# Reading a Nanobody Interface, One Mutation at a Time

The target is an Ig-like domain-containing protein from Teleostei.

Target sequence: MTPSICFLLCWLALPLQGLEIFNPEEVEYIRSNATATVGGSVTLGCGTVAPTIYIWGFTKPGTDNNVAVAHNYGLGPKVQAQFGSLGRIQLQENSSALVIEELQKDAAGMYTCQALFDTDEGARITFYFTRLEVEDN

Starting nanobody, numbered sequentially along the chain: EVQLVESGGGLVQTGDSLRLSCAASGSSFGFTIMAWFRQAPGKQRELVARVIGGGRTRYADFAKVRFTISRDTAKQTVYLQMSSLRPEDTAVYYCAVLAFLDKYWGQGTQVTVSS

A model of the two together, with the target as the first chain:
Amino acid sequence: MTPSICFLLCWLALPLQGLEIFNPEEVEYIRSNATATVGGSVTLGCGTVAPTIYIWGFTKPGTDNNVAVAHNYGLGPKVQAQFGSLGRIQLQENSSALVIEELQKDAAGMYTCQALFDTDEGARITFYFTRLEVEDN
Amino acid sequence: EVQLVESGGGLVQTGDSLRLSCAASGSSFGFTIMAWFRQAPGKQRELVARVIGGGRTRYADFAKVRFTISRDTAKQTVYLQMSSLRPEDTAVYYCAVLAFLDKYWGQGTQVTVSS
């Protein structure tokens, strides 16, 4: 028995919890990295095709607490009110991307976007995980 | 903490109607998908209907004509209106929701349709 088995399974399992609900025809996971500077700007993608619904969450490094950042349930994009510590969050009417301007050092961490597509052929979900590093100027 | 409160099940006769309700609370992400599943004795749990946050619905083939799913966004409550019930609709009906990465199931409500 080794810690490596538990570590690998725990790491892979945490972002995958709850994915079997509603039996989507396809679930996809996309991982990426981004780097930006304090005071600068970054655009974090949630695919190139507008989903039916998107939800952005943020996890601070060293924690497992995922905090709601922004969403669009089909009624237009909305920013959650709790984010001065990340920077100035911007959303666009026809995009699922999360834009953060005037970046703060504390904006470093894991950004997760759930993109749900509900089509006549069935539903599918893509999760975008972006690790953001924020460097000093 | 996510909580689901189901109601509306019971014993009815063939041809009757029932309305199931499930009130969901406790997620700052809201609920992307709200759905009803059912499980008859000896069978696998199966989707009845689902609704997503924008209001789009999807039904299993057996439910398309006789059942209607709807959502009250202000109350975060999903409903299943069941009409023209038949004995084969006898099952435990479960509310299910997706809150971001996590799914949650209600405890289920029994629907029994007698001949």
């Amino acid at each position: 028995m080794t810690p490596s088995i538990c570590f690998l399974l725990c790491w892979l399992a945490l972002p995958l919890q709850g994915l079997e609900i509603f039996n989507p025809e396809e679930v996809e996971y996309i991982r990426s990295n981004a780097t930006a500077t304090v005071g600068g700007s970054v655009t974090l993608g949630c695919g190139t095709v507008a989903p039916t619904i998107y939800i952005w969450g943020f996890t601070k490094p060293g924690t497992d607490n995922n905090v709601a950042v922004a969403h669009n349930y089909g009624l237009g994009p909305k920013v959650q009110a709790q984010f001065g510590s990340l920077g100035r969050i911007q959303l666009q009417e026809n995009s699922s991307a999360l834009v953060i301007e005037e970046l703060q050092k504390d904006a470093a961490g894991m950004y997760t976007c759930q993109a749900l597509f509900d089509t006549d052929e069935g539903a599918r979900i893509t999760f975008y995980f972006t690790r953001l590093e924020v460097e000093d100027n | 903490e996510v909580q689901l409160v189901e109601s509306g099940g019971g014993l009815v006769q063939t041809g009757d109607s029932l309305r199931l309700s499930c009130a969901a609370s406790g997620s700052s992400f809201g609920f992307t998908i709200m759905a009803w599943f059912r499980q008859a004795p000896g069978k696998q749990r199966e989707l009845v209907a689902r609704v997503i946050g924008g209001g789009r619905t999807r039904y299993a083939d057996f439910a398309k004509v006789r059942f209607t799913i709807s959502r009250d966004t202000a109350k975060q409550t999903v409903y299943l209106q069941m009409s023209s019930l038949r004995p084969e609709d006898t099952a435990v009906y479960y509310c299910a929701v997706l809150a971001f990465l996590d799914k949650y199931w209600g405890q289920g409500t029994q629907v029994t349709v007698s001949s």

Every structure and every binding effect described here is computed; none has been measured.

## 1. G30L/T32S/F100W

Q: Three mutations enter the starting design together: G30L and T32S in CDR1, and F100W in CDR3. How does the variant compare?

A: It is predicted to bind better, and it becomes the current lead. In the start, G30 only grazes the target's Y73, T32 packs against the target's I53 and L116, and F100 rests on Q114. Now L30 reaches the target's I55, A68, H71 and Y73, while S32 trades its packing for a hydrogen bond to Q114. W100 spreads over a wide patch that includes I55, W56, G57 and F127, and its backbone hydrogen-bonds to Q114. Added nonpolar surface probably helps, but the three mutations arrive together, so none can be credited alone.

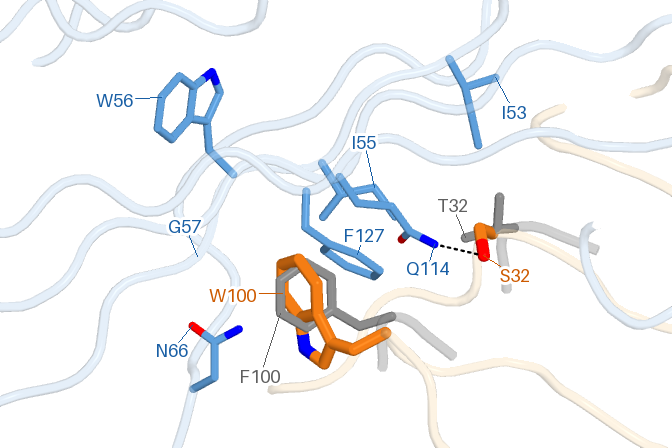
F100W and T32S beside the target's I53, I55, W56, G57, N66, Q114 and F127, with old side chains in gray, new ones in orange and target residues in blue. These views use one predicted model apiece and draw its polar contacts as dashes; the discussion ignores those that don't recur across predictions.

## 2. I52K

Q: I52, in CDR2, packs on the target's I53, L116 and D118. What does a lysine do there?

A: The variant is strongly disfavored by the calculation, and the current lead stays. The model does not place K52 with confidence, so the reasoning must rest on what I52 was doing. Two of its three neighbors, I53 and L116, are greasy. The likely cost is putting a charged side chain where a nonpolar one fitted, even with the acidic D118 close by.

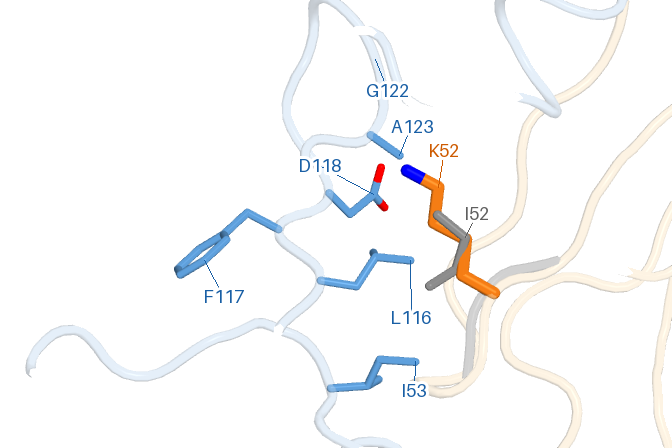
I52K laid onto the earlier design's pose, near the target's I53, L116, F117, D118, G122 and A123.

## 3. S28T/I52G/G53N

Q: Here S28T in CDR1 joins I52G and G53N in CDR2. S28 has no steady contact with the target, and G53 lightly brushes the target's I53 and Y73. Where does this variant land?

A: It is predicted to bind far worse, so the current lead is kept. None of the three new residues settles into a confident position. I52 had the most to lose: glycine has no side chain with which to replace its packing on the target's I53, L116 and D118. That is a plausible cause, though the variant cannot separate it from the other two mutations.

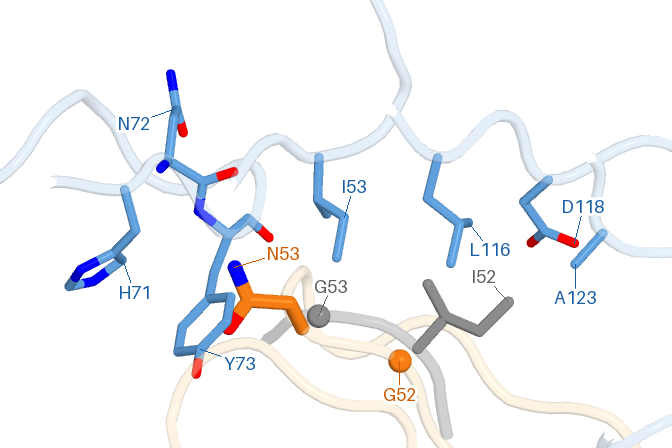
I52G and G53N laid onto the earlier design's pose, near the target's I53, H71, N72, Y73, L116, D118 and A123.

## 4. I33V

Q: I33, in CDR1, packs on the target's F22 and L116. What follows from trimming it to valine, which is slightly smaller but still nonpolar?

A: The modelled interface deteriorates, and the current lead is unchanged. V33 packs on the target's I21 instead, losing both F22 and L116. Elsewhere, F29 gains packing on I55 and the R56 side chain gains a hydrogen bond to the backbone of D118, but L30, L101 and K103 each lose a contact. The shorter side chain probably fills this greasy spot less well.

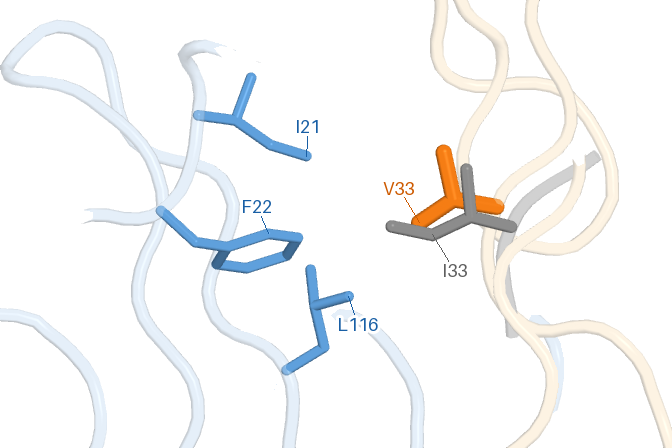
I33V beside the target's I21, F22 and L116.

## 5. G54A

Q: G54, in CDR2, pairs with the target's Y73 through a backbone-to-backbone hydrogen bond. What does one added methyl group do?

A: This mutation is predicted to be beneficial, and the variant becomes the current lead. A54 keeps the backbone hydrogen bond and adds packing on the target's Y73 and L75. W100 gives up its contact with T112, apparently a small price. The likely gain is a little nonpolar surface added without disturbing the backbone pairing.

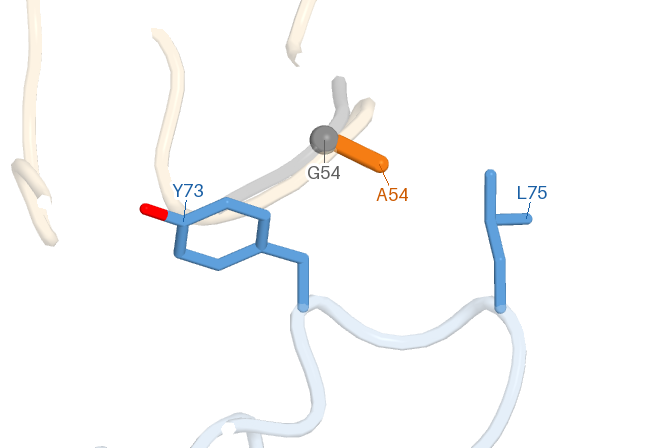
G54A beside the target's Y73 and L75.

## 6. I52N/R58Y/W100Y

Q: This variant changes I52N and R58Y in CDR2 and W100Y in CDR3. R58 forms a salt bridge with the target's D118 and hydrogen-bonds through its side chain to the backbone of T119 and D120. W100 packs on I55, G57, N66 and Q114. Can the replacements take over?

A: The calculation puts it far behind the current lead, which stays in place. None of the new side chains is positioned with confidence. Asparagine is polar where I52 packed against I53 and L116, and tyrosine lacks the positive charge R58 offered to D118. Either loss could weigh heavily; the combination does not say which matters more.

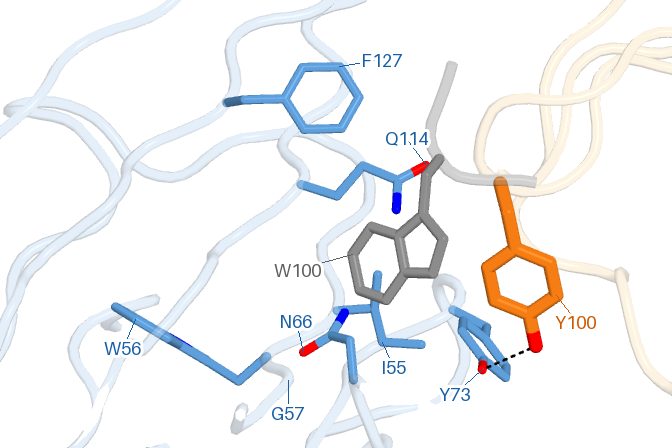
W100Y near the target's I55, W56, G57, N66, Y73, Q114 and F127.

## 7. R50Q

Q: R50, in CDR2, forms a salt bridge with the target's D118. Is a polar but uncharged glutamine enough?

A: The variant is predicted to bind worse, and the current lead carries on. Q50 loses the salt bridge and only skims the target's E20 and I21. A35 picks up packing on I21, while R58 drops its hydrogen bond to the backbone of D120. The simplest inference is that a neutral side chain cannot replace the charge pairing with D118.

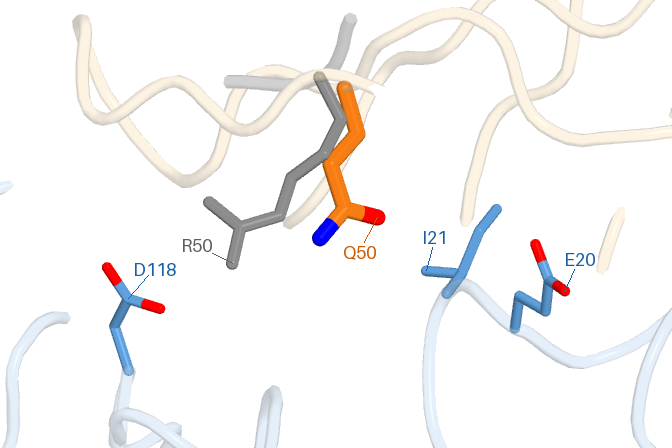
R50Q beside the target's E20, I21 and D118.

## 8. F31Y/I52S/W100D

Q: F31Y in CDR1, I52S in CDR2 and W100D in CDR3 come together. F31 contributes a backbone hydrogen bond to the target's Y73; I52 and W100 both pack on the target. What does the model make of it?

A: It is heavily disfavored, and the current lead remains. Again, no new side chain is confidently placed. Serine is small and polar where I52 packed, and aspartate puts a negative charge where W100 lay over I55 and G57. Loss of nonpolar packing is a reasonable explanation, but the blame cannot be divided among the three.

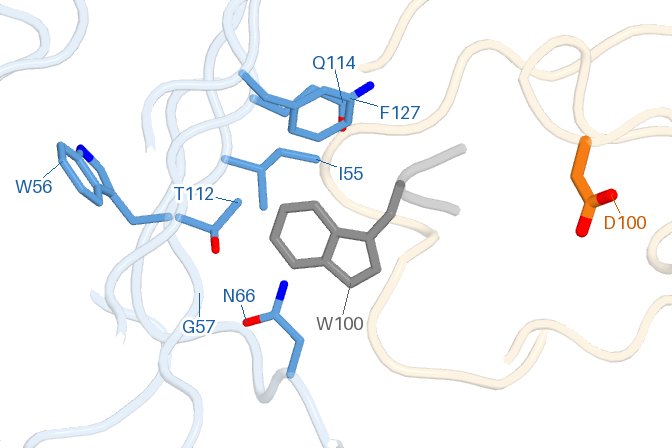
W100D laid onto the earlier design's pose, near the target's I55, W56, G57, N66, T112, Q114 and F127.

## 9. R50I

Q: Back to R50, the salt-bridge partner of the target's D118. What if its replacement is greasy rather than polar?

A: The variant is predicted to bind far worse, so the current lead stands. I50 packs on the target's F22, but the salt bridge is gone and the whole pose shifts. L30 gains Y73 and F37 gains F22; I52 loses I53, R58 loses the backbone of D120, and R71 loses its hydrogen bond to Y73. As with glutamine, the missing charge opposite D118 is the likely root, and new packing does not make up for it.

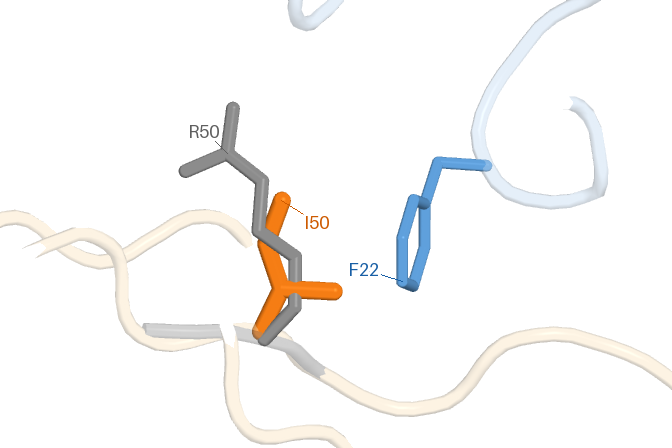
R50I near the target's F22, with the old binder laid onto the new pose.

## 10. I33T

Q: In the current lead, I33 packs on the target's I21 and L116. Threonine is close to valine in size but carries a hydroxyl. How does it fare?

A: The mutation is predicted to be strongly deleterious, and the current lead is retained. T33 still touches I21 but loses L116, and W100's new packing on F127 does not rescue the variant. The probable reason is a smaller, more polar side chain in a nonpolar setting.

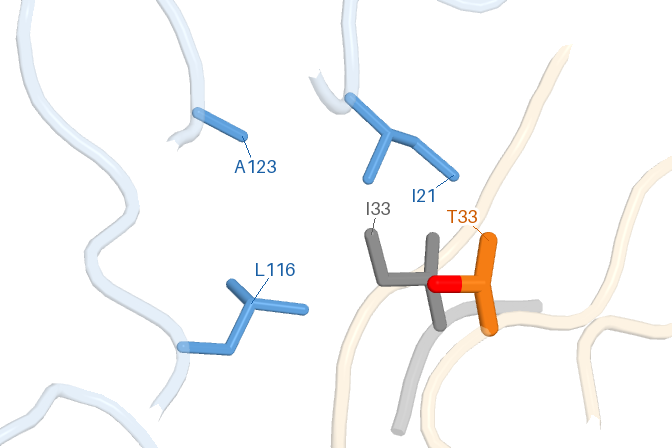
I33T beside the target's I21, L116 and A123.

## 11. S32F

Q: S32, in CDR1, hydrogen-bonds to the target's Q114. What does a large aromatic ring bring instead?

A: It brings many contacts, yet the calculation disfavors it by a wide margin, and the current lead stays. F32 packs on the target's I53, Y54, I55, Q114 and L116. The hydrogen bond to Q114 disappears, as do R58's to the backbone of D120 and R71's to Y73. Perhaps the ring is too bulky for the spot; the contact gains alone would suggest the opposite result.

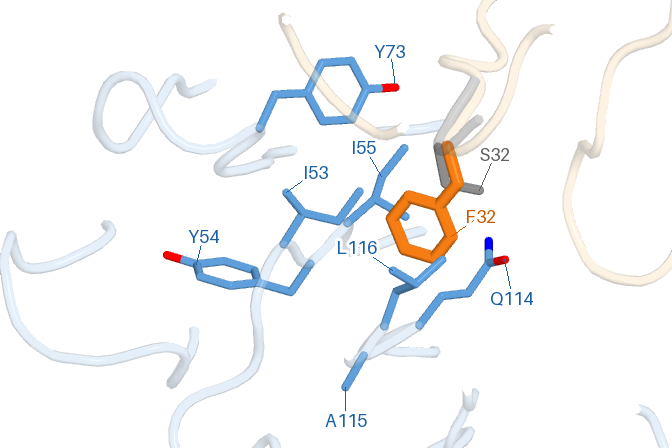
S32F beside the target's I53, Y54, I55, Y73, Q114, A115 and L116.

## 12. S32N

Q: Asparagine is also polar, and larger than serine. Can it serve at position 32?

A: The variant is predicted to bind far worse, leaving the current lead in place. N32 keeps the hydrogen bond to the target's Q114 and adds packing on L116. R58 even gains a salt bridge with D120, though it loses the hydrogen bond to that residue's backbone. These contacts do not explain so large a drop. Extra size is one possible cause, shared with phenylalanine, but it remains a guess.

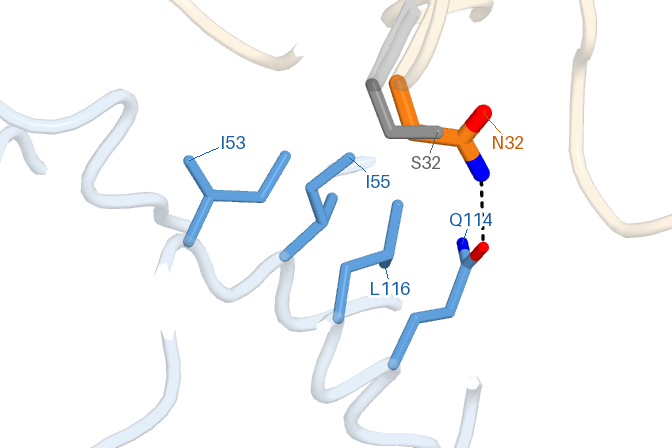
S32N beside the target's I53, I55, Q114 and L116.

## 13. R58S

Q: R58, in CDR2, pairs with the target's D118 and hydrogen-bonds to the backbone of T119 and D120. What happens when serine alone replaces it?

A: The modelled interface gets worse, and the current lead is kept. S58 does little more than graze the target's L19; the salt bridge and both backbone hydrogen bonds vanish. W100 regains T112, without enough benefit to compensate. Serine is short and uncharged, so it plausibly cannot do arginine's work beside acidic D118.

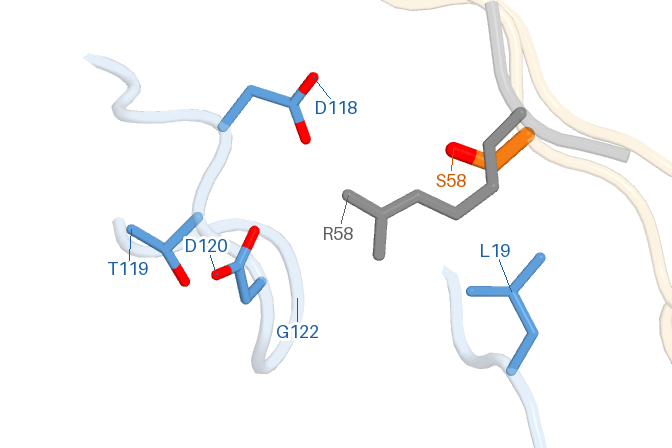
R58S beside the target's L19, D118, T119, D120 and G122.

## 14. L30F/I52A/R58K

Q: L30F in CDR1 joins I52A and R58K in CDR2. L30 packs on the target's I55, A68, H71 and Q80. Do these milder swaps hold the interface?

A: They are predicted to weaken binding greatly, and the current lead survives. The pose shifts. F30 moves to the target's I53 and Y73, A52 merely grazes D118, and K58, though still positive, packs on I21 instead of pairing with D118. The hydrogen bonds from F31's backbone to Y73 and from S32 to Q114 are also lost. Alanine's small size probably contributes, but no single mutation can be held responsible.

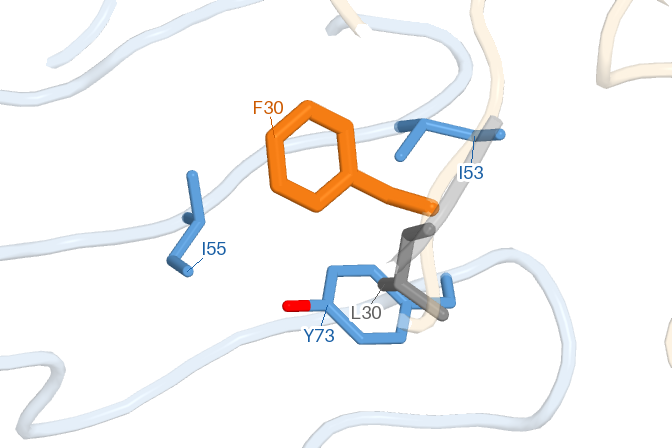
L30F near the target's I53, I55 and Y73, with the old binder laid onto the new pose.

## 15. W100L

Q: W100, in CDR3, packs on the target's I55, G57, N66 and Q114. What if the large ring becomes a leucine?

A: The variant is favored by the calculation and becomes the current lead. L100 gives up that broad packing, but its backbone hydrogen-bonds to the target's Q114 and its side chain packs on F127. Meanwhile S28 gains hydrogen bonds to N65 and to the backbone of N66, plus packing on V67. A plausible reading is that a smaller nonpolar side chain suits this spot while S28 settles against the target.

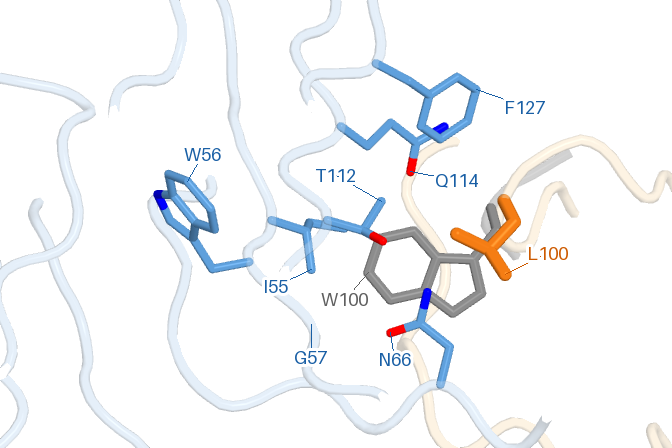
W100L beside the target's I55, W56, G57, N66, T112, Q114 and F127.

## 16. K103V

Q: K103, in CDR3, touches the target's I21 only lightly. Does a nonpolar valine make better use of the position?

A: It makes more contacts, but is predicted to bind worse, so the current lead is not replaced. V103 packs on the target's G18, L19 and F22, and I33 and L100 gain packing too. The pose shifts, however, and S28 loses its contacts with N65, N66 and V67. Those losses may outweigh the new packing.

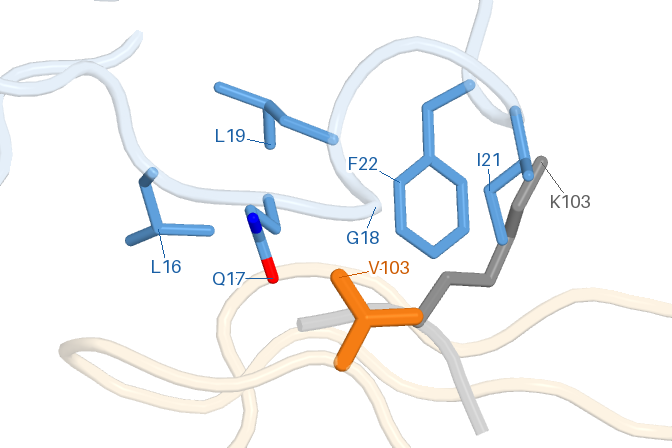
K103V beside the target's L16, Q17, G18, L19, I21 and F22.

## The best design

The overall best is the W100L variant, which differs from the start by G30L, T32S, G54A and F100L. It is predicted to bind far better than the start, with a confidently modelled interface.

Final nanobody: EVQLVESGGGLVQTGDSLRLSCAASGSSFLFSIMAWFRQAPGKQRELVARVIGAGRTRYADFAKVRFTISRDTAKQTVYLQMSSLRPEDTAVYYCAVLALLDKYWGQGTQVTVSS

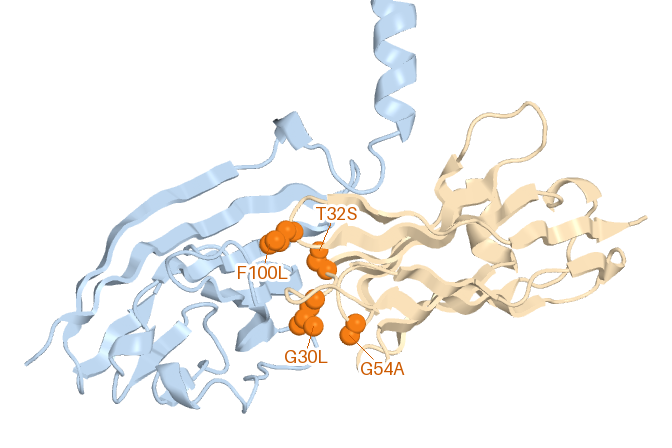
The whole final complex, with the target in pale blue, the binder in pale orange and the side chains that differ from the start as orange spheres.

## What this target wants from a binder

The predictions favor a greasy center flanked by positive charge. At binder position 33, isoleucine beats both valine and threonine beside the target's I21 and L116. At 52, isoleucine packs on I53, L116 and D118; lysine alone fares far worse, and every variant with a smaller or polar residue there also fails, though always alongside other mutations.

Near the target's D118, the calculation favors arginine at 50 and 58. Neutral replacements at either position do worse when tested alone, and lysine at 58 appears only in a losing combination. R56 also pairs with D118 but is never varied.

Around the target's Y73, a small alanine at 54 is preferred to glycine because it adds contact while keeping the backbone pairing. L30 packs nearby, but its benefit is never isolated. At 100, leucine is favored over tryptophan beside Q114 and F127; tyrosine and aspartate fail only in combinations.

Position 32 advises restraint: serine outranks phenylalanine and asparagine, for reasons the contacts leave unclear. K103 is likewise best left as lysine rather than valine. What the predictions warn against is losing charge opposite D118, putting polar groups into the greasy center, and assuming that more contacts mean better binding.